The target is a VWFA domain-containing protein from Actinophytocola xanthii: MSVTSDLEQLNEDLGEFRRALLADPTGAASRLSVIAFSGTAEVLLPLSPVVEIAEMPLLRPGSATNFGPAFTLLRETMARDLDGLAAVERRPAVLFLSDGQPSDPASWPPTYADLAALGPVVVALAVGEAELSTLRRIGTGGVVRRRALVGPGTALVSWVRELTR

The starting binder is a nanobody of 121 residues: EVQLVESGGGTVQPGGSLRLSCEVSGTIYSLDILGWDRQAPGKQRELVATILRGTIKGYADSVKGRFAISRDKDKNTVYLEMNNLKPEDTAVYYCDVFPLIERSPKDRDSWGQGTQVTVSS

A model of the two together, with the target as the first chain:
Amino acid sequence: MSVTSDLEQLNEDLGEFRRALLADPTGAASRLSVIAFSGTAEVLLPLSPVVEIAEMPLLRPGSATNFGPAFTLLRETMARDLDGLAAVERRPAVLFLSDGQPSDPASWPPTYADLAALGPVVVALAVGEAELSTLRRIGTGGVVRRRALVGPGTALVSWVRELTR
Amino acid sequence: EVQLVESGGGTVQPGGSLRLSCEVSGTIYSLDILGWDRQAPGKQRELVATILRGTIKGYADSVKGRFAISRDKDKNTVYLEMNNLKPEDTAVYYCDVFPLIERSPKDRDSWGQGTQVTVSS
Repeated sequence: MSVTSDLEQLNEDLGEFRRALLADPTGAASRLSVIAFSGTAEVLLPLSPVVEIAEMPLLRPGSATNFGPAFTLLRETMARDLDGLAAVERRPAVLFLSDGQPSDPASWPPTYADLAALGPVVVALAVGEAELSTLRRIGTGGVVRRRALVGPGTALVSWVRELTR
Repeated sequence: EVQLVESGGGTVQPGGSLRLSCEVSGTIYSLDILGWDRQAPGKQRELVATILRGTIKGYADSVKGRFAISRDKDKNTVYLEMNNLKPEDTAVYYCDVFPLIERSPKDRDSWGQGTQVTVSS
């Protein structure tokens, strides 16, 4: 049984990601939002400058893993946040952390297509015993491989830095 | 694609030092991780050091403080400086290149043929 360990891994990944962003000058200048999803989706952290985030929100266990609500909420949030910016030269970046095993396999693809129409760069990070084929469909910018000695937060900050160059 | 040739292995006494070199031919992208693995007889292969973007370094606990990884971008060469060597460091050492982000199922890890390091009195 890996449900509890997958959640602990996700929360550790978020913490490492925040710390890695703060340690990088480019990352420290960025903004971050967090959306959690299970049966429904919710914004845990509205789009905020990374330097103003004292600690990452904690993810809580849920009864289902519905991707559709997540993509719907993300699309709505992204459209709102982008509308508030004067000029956006670069595509917004999405980090999708999941085991790739949705409870709504028939429903999520149309909602993802709606999100993709906004043109974000999407990278997936596999959690637990992940289903990689689904994650590859979502992570059109790639799937982060977990490696000993290289934390996923450090990996993701290196990716963010490539986007800003 | 990427080809890796390790050198610098040999036999040393406990407390000795060695410097391993890895000549990399082919294209290395900015998000490729360079590293050193080792495999002792009868044990599983373990990653002992990594370097990303020339500056972000990781070490296994067993070698931290004794080993140092570095990269010479001009020569496309990766080094592993090993100091205060112990008998448990005896292994075949492999140089690795692997993608941080897998963009295709065809993206693959690459490693060399290895170089033997023996620490014995």

The site comprises the target's arginine-rich loop from G141 to V150, a helical surface from T154 to E162, and nearby V123 and R136. The nanobody's CDR3 runs along the loop, making backbone hydrogen bonds and salt bridges, while CDR1 and CDR2 meet the helix and the loop's nonpolar end. Numbering is sequential along each chain and follows no antibody scheme; every residue named here above 121 is the target's, and the rest are the binder's. All structures and effects on binding are a prediction model's estimates, presumably reasonable but never measured. Each design is compared with the best so far, called the parent sequence.

The first design is I33R + I56L. In the binder, I33 of CDR1 rests against target V150, and I56 of CDR2 against T154. When these mutations are applied, contact with the target should weaken greatly. No reliable pose emerges, so the new contacts are unknown. A charge beside nonpolar V150 may be costly, but its effect cannot be separated from that of I56L.

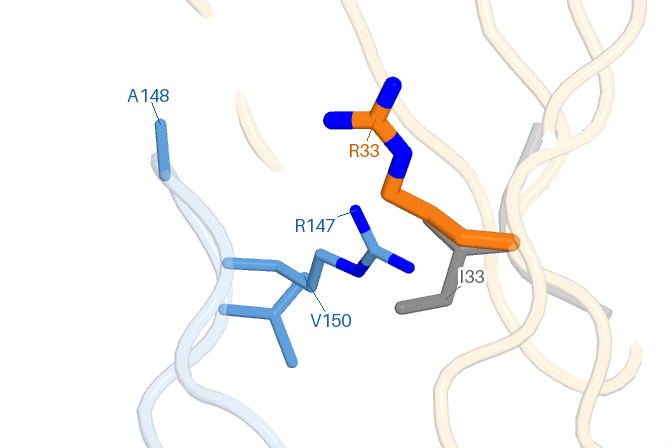
I33R near target R147, A148 and V150, with the old side chain in gray, the new one in orange and target residues in blue. Only one of the repeated predictions is pictured each time, with dashes for its possible hydrogen bonds; the text follows the consensus of the predictions, so the two can differ.

F98L + L100K alters CDR3, where F98 lies against target R147, and L100 touches A155 while pairing its backbone with that of R145. Relative to the parent sequence, the pair seems to disfavor complex formation in the prediction. The binder cannot be placed with confidence. Lysine may be unwelcome beside the target's arginines, and losing the aromatic ring may also matter.

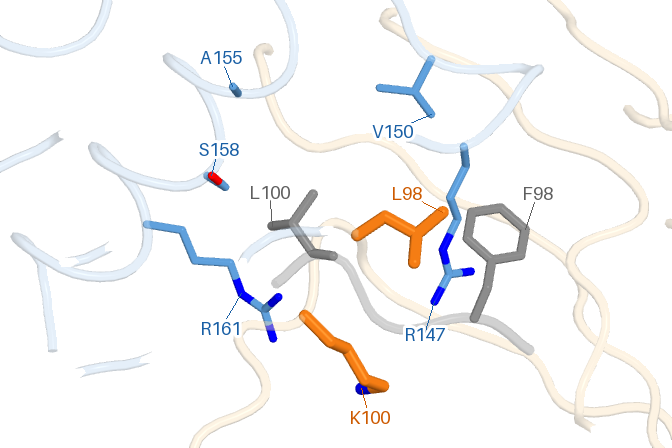
F98L + L100K with target R147, V150, A155, S158 and R161.

F98Y + L100N changes the same two residues, which meet target R147, R145 and A155. According to the structural model, it decreases binding, and the pose is again uncertain. Both replacements are more polar than the originals, so burying them may cost more in lost contact with water.

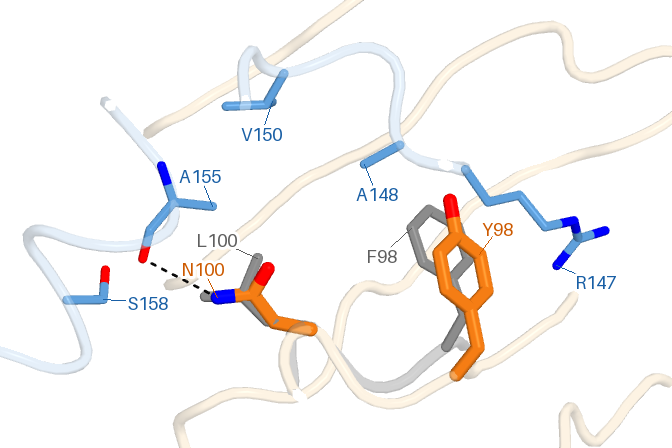
F98Y + L100N with target R147, A148, V150, A155 and S158.

Farther along CDR3, R103 grazes target G141 and G142, and P105 leans on R136. The change is R103K + P105D, and the predicted effect is a tighter hold on the target. K103 remains peripheral and D105 only brushes R136, but binder E102 gains a salt bridge to R147. Added negative charge may suit this basic surface, or removing proline may let the loop settle differently. Both mutations enter the parent sequence.

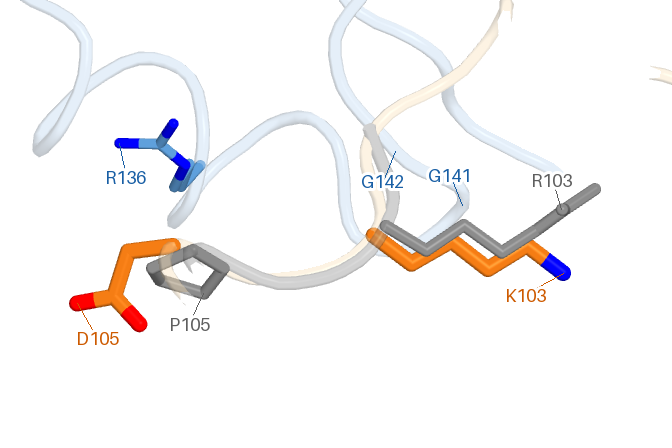
R103K + P105D with target R136, G141 and G142.

Next comes R53L + E102W. In CDR2, R53 forms a salt bridge with target E162 but sits near the like charge of R161. In CDR3, E102 bridges to R136, R145 and R147 and shares a backbone hydrogen bond with V143. With both mutations applied, the modelled association should stay about as strong, and the parent sequence is retained. L53 skims S158, while W102 lies against L132 and R145 and keeps the backbone bond. Binder D96 replaces D109 as the partner of R147. New packing and relief of repulsion may offset the lost salt bridges.

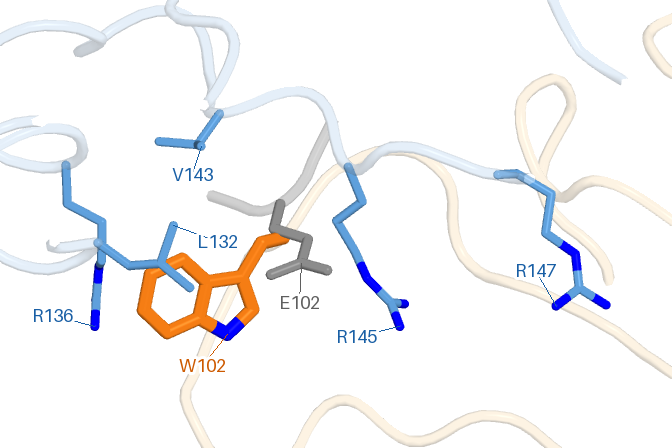
E102W with target L132, R136, V143, R145 and R147.

R53S + E102D revisits these positions, one beside target R161 and E162, the other among the arginines. Compared with the parent sequence, it is predicted to favor complex formation. S53 hydrogen bonds to S158, and D102 keeps the R136 salt bridge and the V143 backbone bond. Target R147 again pairs with binder D96 and contacts I33 and L47. Since that rearrangement also occurs in the previous design, the advantage more plausibly comes from the serine's hydrogen bond, the retained acid, or both. The pair is carried forward.

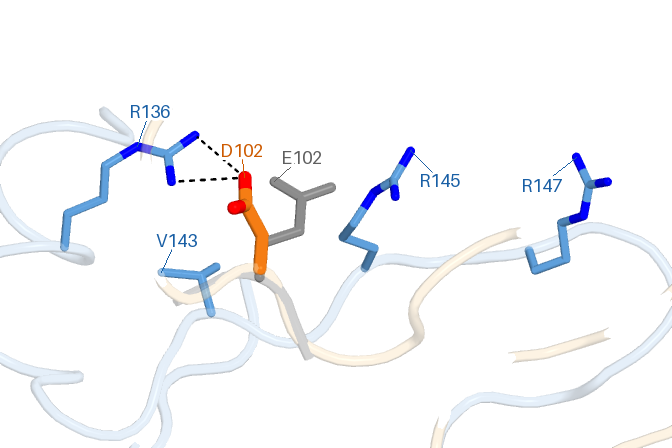
E102D with target R136, V143, R145 and R147.

In Y59L + L100Y, the first mutation replaces a CDR2 residue that scarcely reaches target L149, and the second a leucine now seated against V144 and A155. The structural model indicates decreased binding. L59 stays marginal, while Y100 keeps the leucine's contacts and adds A148 and L156. Binder I33, L47 and T50 each lose a packing partner, although I33 and T50 pick up A148. The larger ring may gain its contacts by shifting its neighbors, though Y59L could contribute.

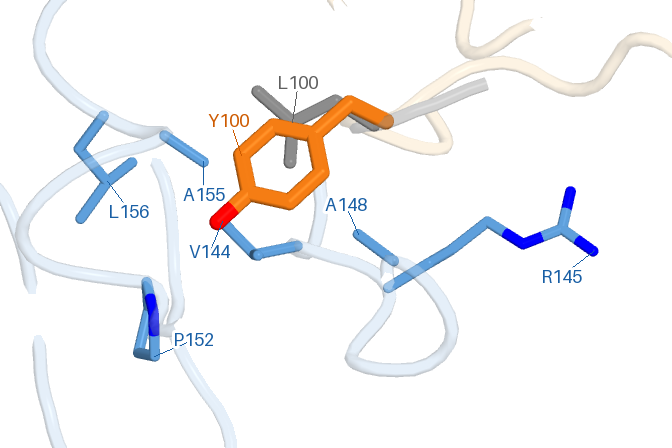
L100Y with target V144, R145, A148, P152, A155 and L156.

Binder F98 now spans target R145, R146 and R147. The change is F98Q alone, and the expected hold is much looser. Q98 touches and hydrogen bonds to R147 but leaves the other arginines, and the salt bridge from binder D96 to R147 disappears. The phenyl ring probably gives this stretch a broad supporting surface that a hydrogen bond cannot replace.

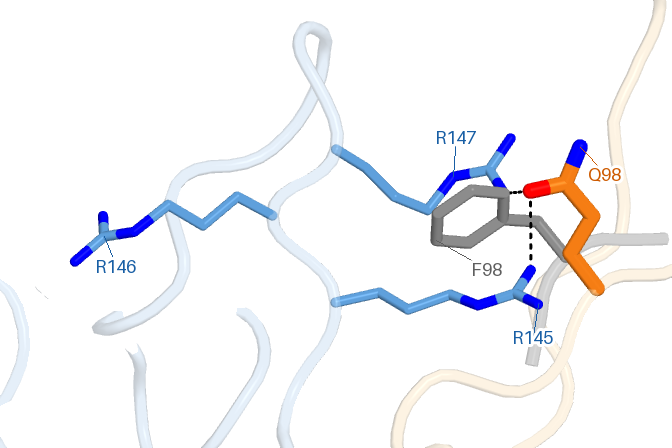
F98Q with target R145, R146 and R147.

G58L adds a side chain in CDR2, where glycine makes only glancing contact with target L149. Once it is applied, the computed association should weaken sharply. L58 reaches L149 and V150, but binder T50 loses V150, F98 loses R146 and L100 loses V144. Losses as distant as CDR3 suggest that the leucine acts as a wedge.

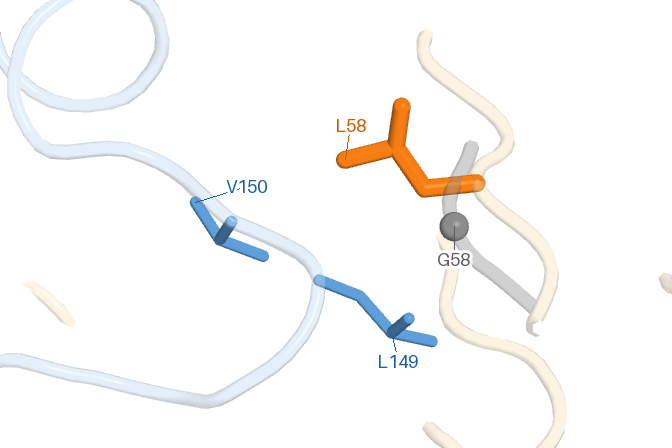
G58L with target L149 and V150.

L31K + I56H changes two residues facing the target helix: L31 of CDR1 nestles among S158, W159 and E162, and I56 meets T154. Against the parent sequence, the pair seems to strongly disfavor formation of the modelled complex. No dependable pose is found. Although lysine could in principle pair with E162, the helix probably needs nonpolar cover at one or both positions.

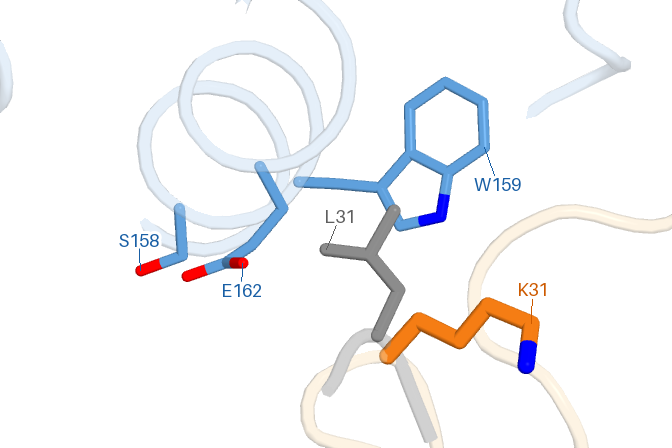
L31K with target S158, W159 and E162.

T50W + F98D replaces a CDR2 threonine lying against target L149 and V150, together with the ring spanning R145 to R147. According to the structural model, binding decreases greatly. The pose is too uncertain for contacts to explain why. Ring loss is already costly in F98Q and tryptophan may add crowding, so an acid near the arginines is apparently not enough.

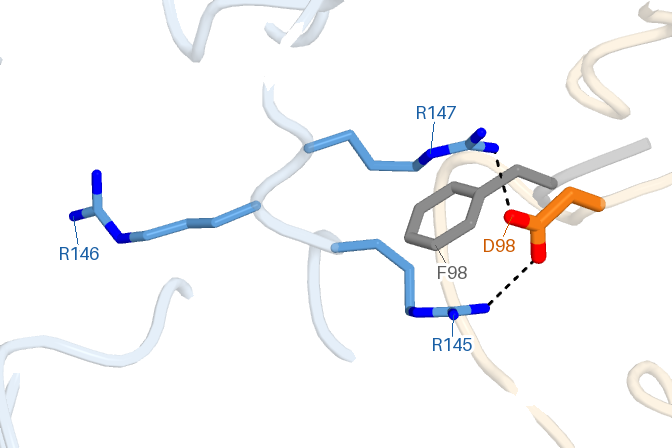
F98D with target R145, R146 and R147.

Binder K103 touches target G141 in the parent sequence. The change is K103R, a return to the starting residue, and the predicted hold is neither tighter nor looser. R103 makes no lasting target contact, and lysine is kept. This suggests that P105D supplies most of the benefit of the earlier pair.

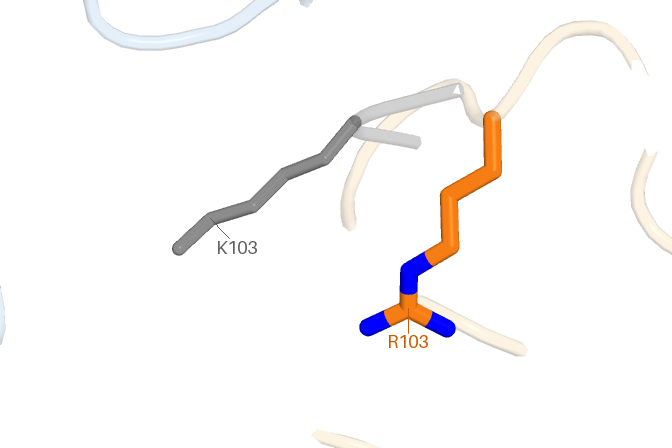
K103R, with the old binder laid onto the new pose and no target residue close enough to draw.

S30K replaces a CDR1 serine that hydrogen bonds to target E162. When it is applied, contact with the target is expected to weaken. K30 lies against E162 without forming a salt bridge and approaches positively charged R165. The lost hydrogen bond and the repulsion are likely causes, showing why a new charge must suit all its neighbors.

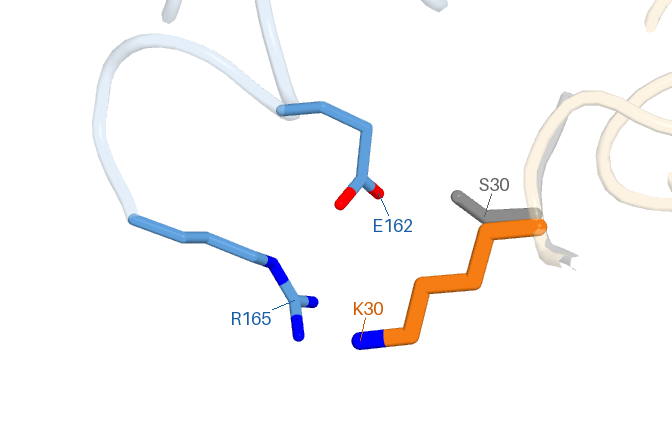
S30K with target E162 and R165.

I33F enlarges a CDR1 residue that now rests on target R147. Relative to the parent sequence, it seems to favor complex formation in the model. F33 contacts R147, V150 and A155. Binder T50 trades L149 and V150 for a hydrogen bond and packing with R147, while I56 gains V150. The ring probably fills space between the target's loop and helix, without the charge that arginine brings to this position. F33 joins the parent sequence.

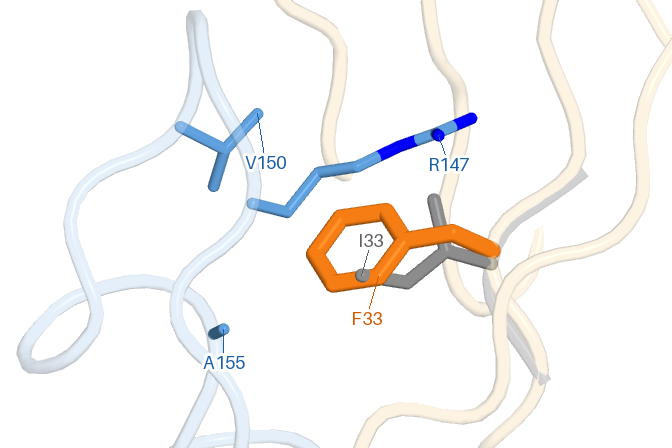
I33F with target R147, V150 and A155.

D102G removes the side chain that bridges to target R136 and lies along R145, at a position whose backbone bonds to V143. The structural model predicts a large decrease in binding. G102 has no stable contact, binder I101 takes over the V143 bond, and L100 loses its backbone bond to R145. Flexible glycine apparently lets CDR3 slip out of register. That may matter more than the missing charge, since the W102 design also lacks the acid but keeps the V143 bond.

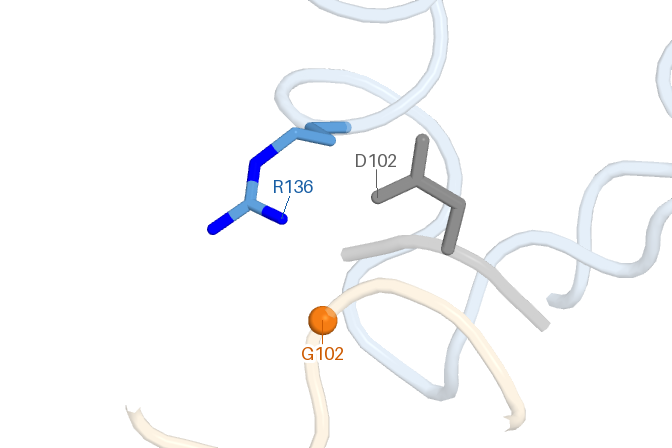
D102G near target R136, with the old binder laid onto the new pose.

Binder F98 covers target R145 to R147, and L100 sits against V144 and A155. The change is F98V + L100W, and the computed hold is far looser. V98 retains only R147. W100 extends to L156 and W159, but binder F33 loses A155 and P99 loses its backbone hydrogen bond to R145. Removing the phenyl ring could account for much of this, so the effect of tryptophan itself is unresolved.

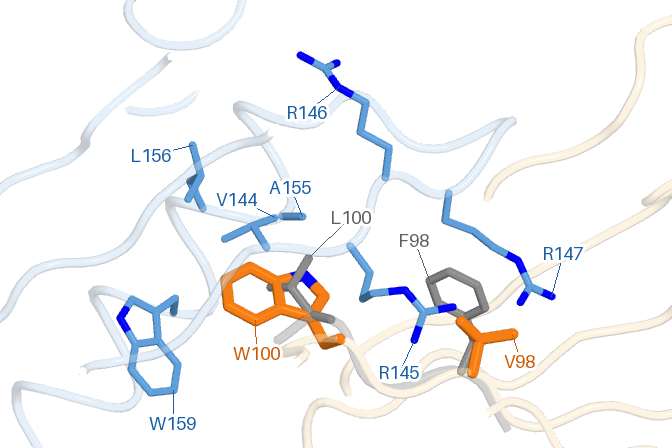
F98V + L100W with target V144, R145, R146, R147, A155, L156 and W159.

The best design carries I33F + R53S + E102D + R103K + P105D. Its interface is confidently modelled, and it is predicted to bind far better than the starting nanobody: EVQLVESGGGTVQPGGSLRLSCEVSGTIYSLDFLGWDRQAPGKQRELVATILSGTIKGYADSVKGRFAISRDKDKNTVYLEMNNLKPEDTAVYYCDVFPLIDKSDKDRDSWGQGTQVTVSS

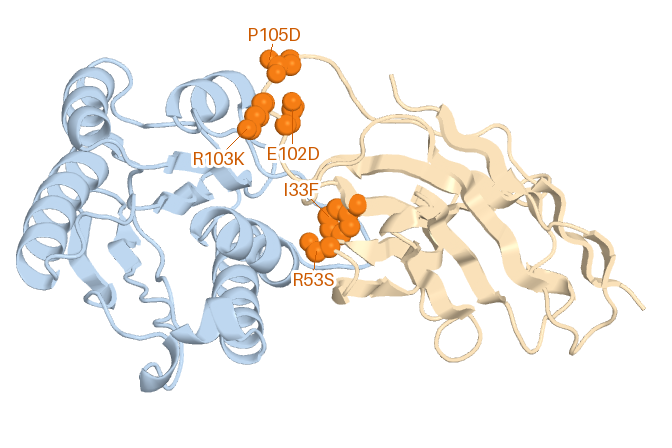
The whole final complex, with the target in pale blue, the binder in pale orange and side chains that differ from the start as orange spheres.

For this target, the predictions favor a CDR3 held in register along the arginine-rich loop, with backbone bonds from binder L100 to target R145 and from position 102 to V143. They favor phenylalanine at 98 across the arginines and at 33 between loop and helix. Acids complement the basic surface, with binder D96, D102 and D109 paired to target R147, R136 and R145, and D105 probably helping. On the helix, the preferred design uses small hydrogen-bonding serines at 30 and 53 and nonpolar L31, L52 and I56. Leucine remains the safest choice at 100, although it, like L31 and I56, is only ever changed alongside another residue. Position 103 accepts lysine or arginine.

The predictions argue against positive charge at 30, bulk at 58, loss of the ring at 98 and glycine at 102, and less certainly against positive charge at 31, 33 and 100. A larger side chain appears to help where it fills available space and leaves CDR3 seated on the target loop.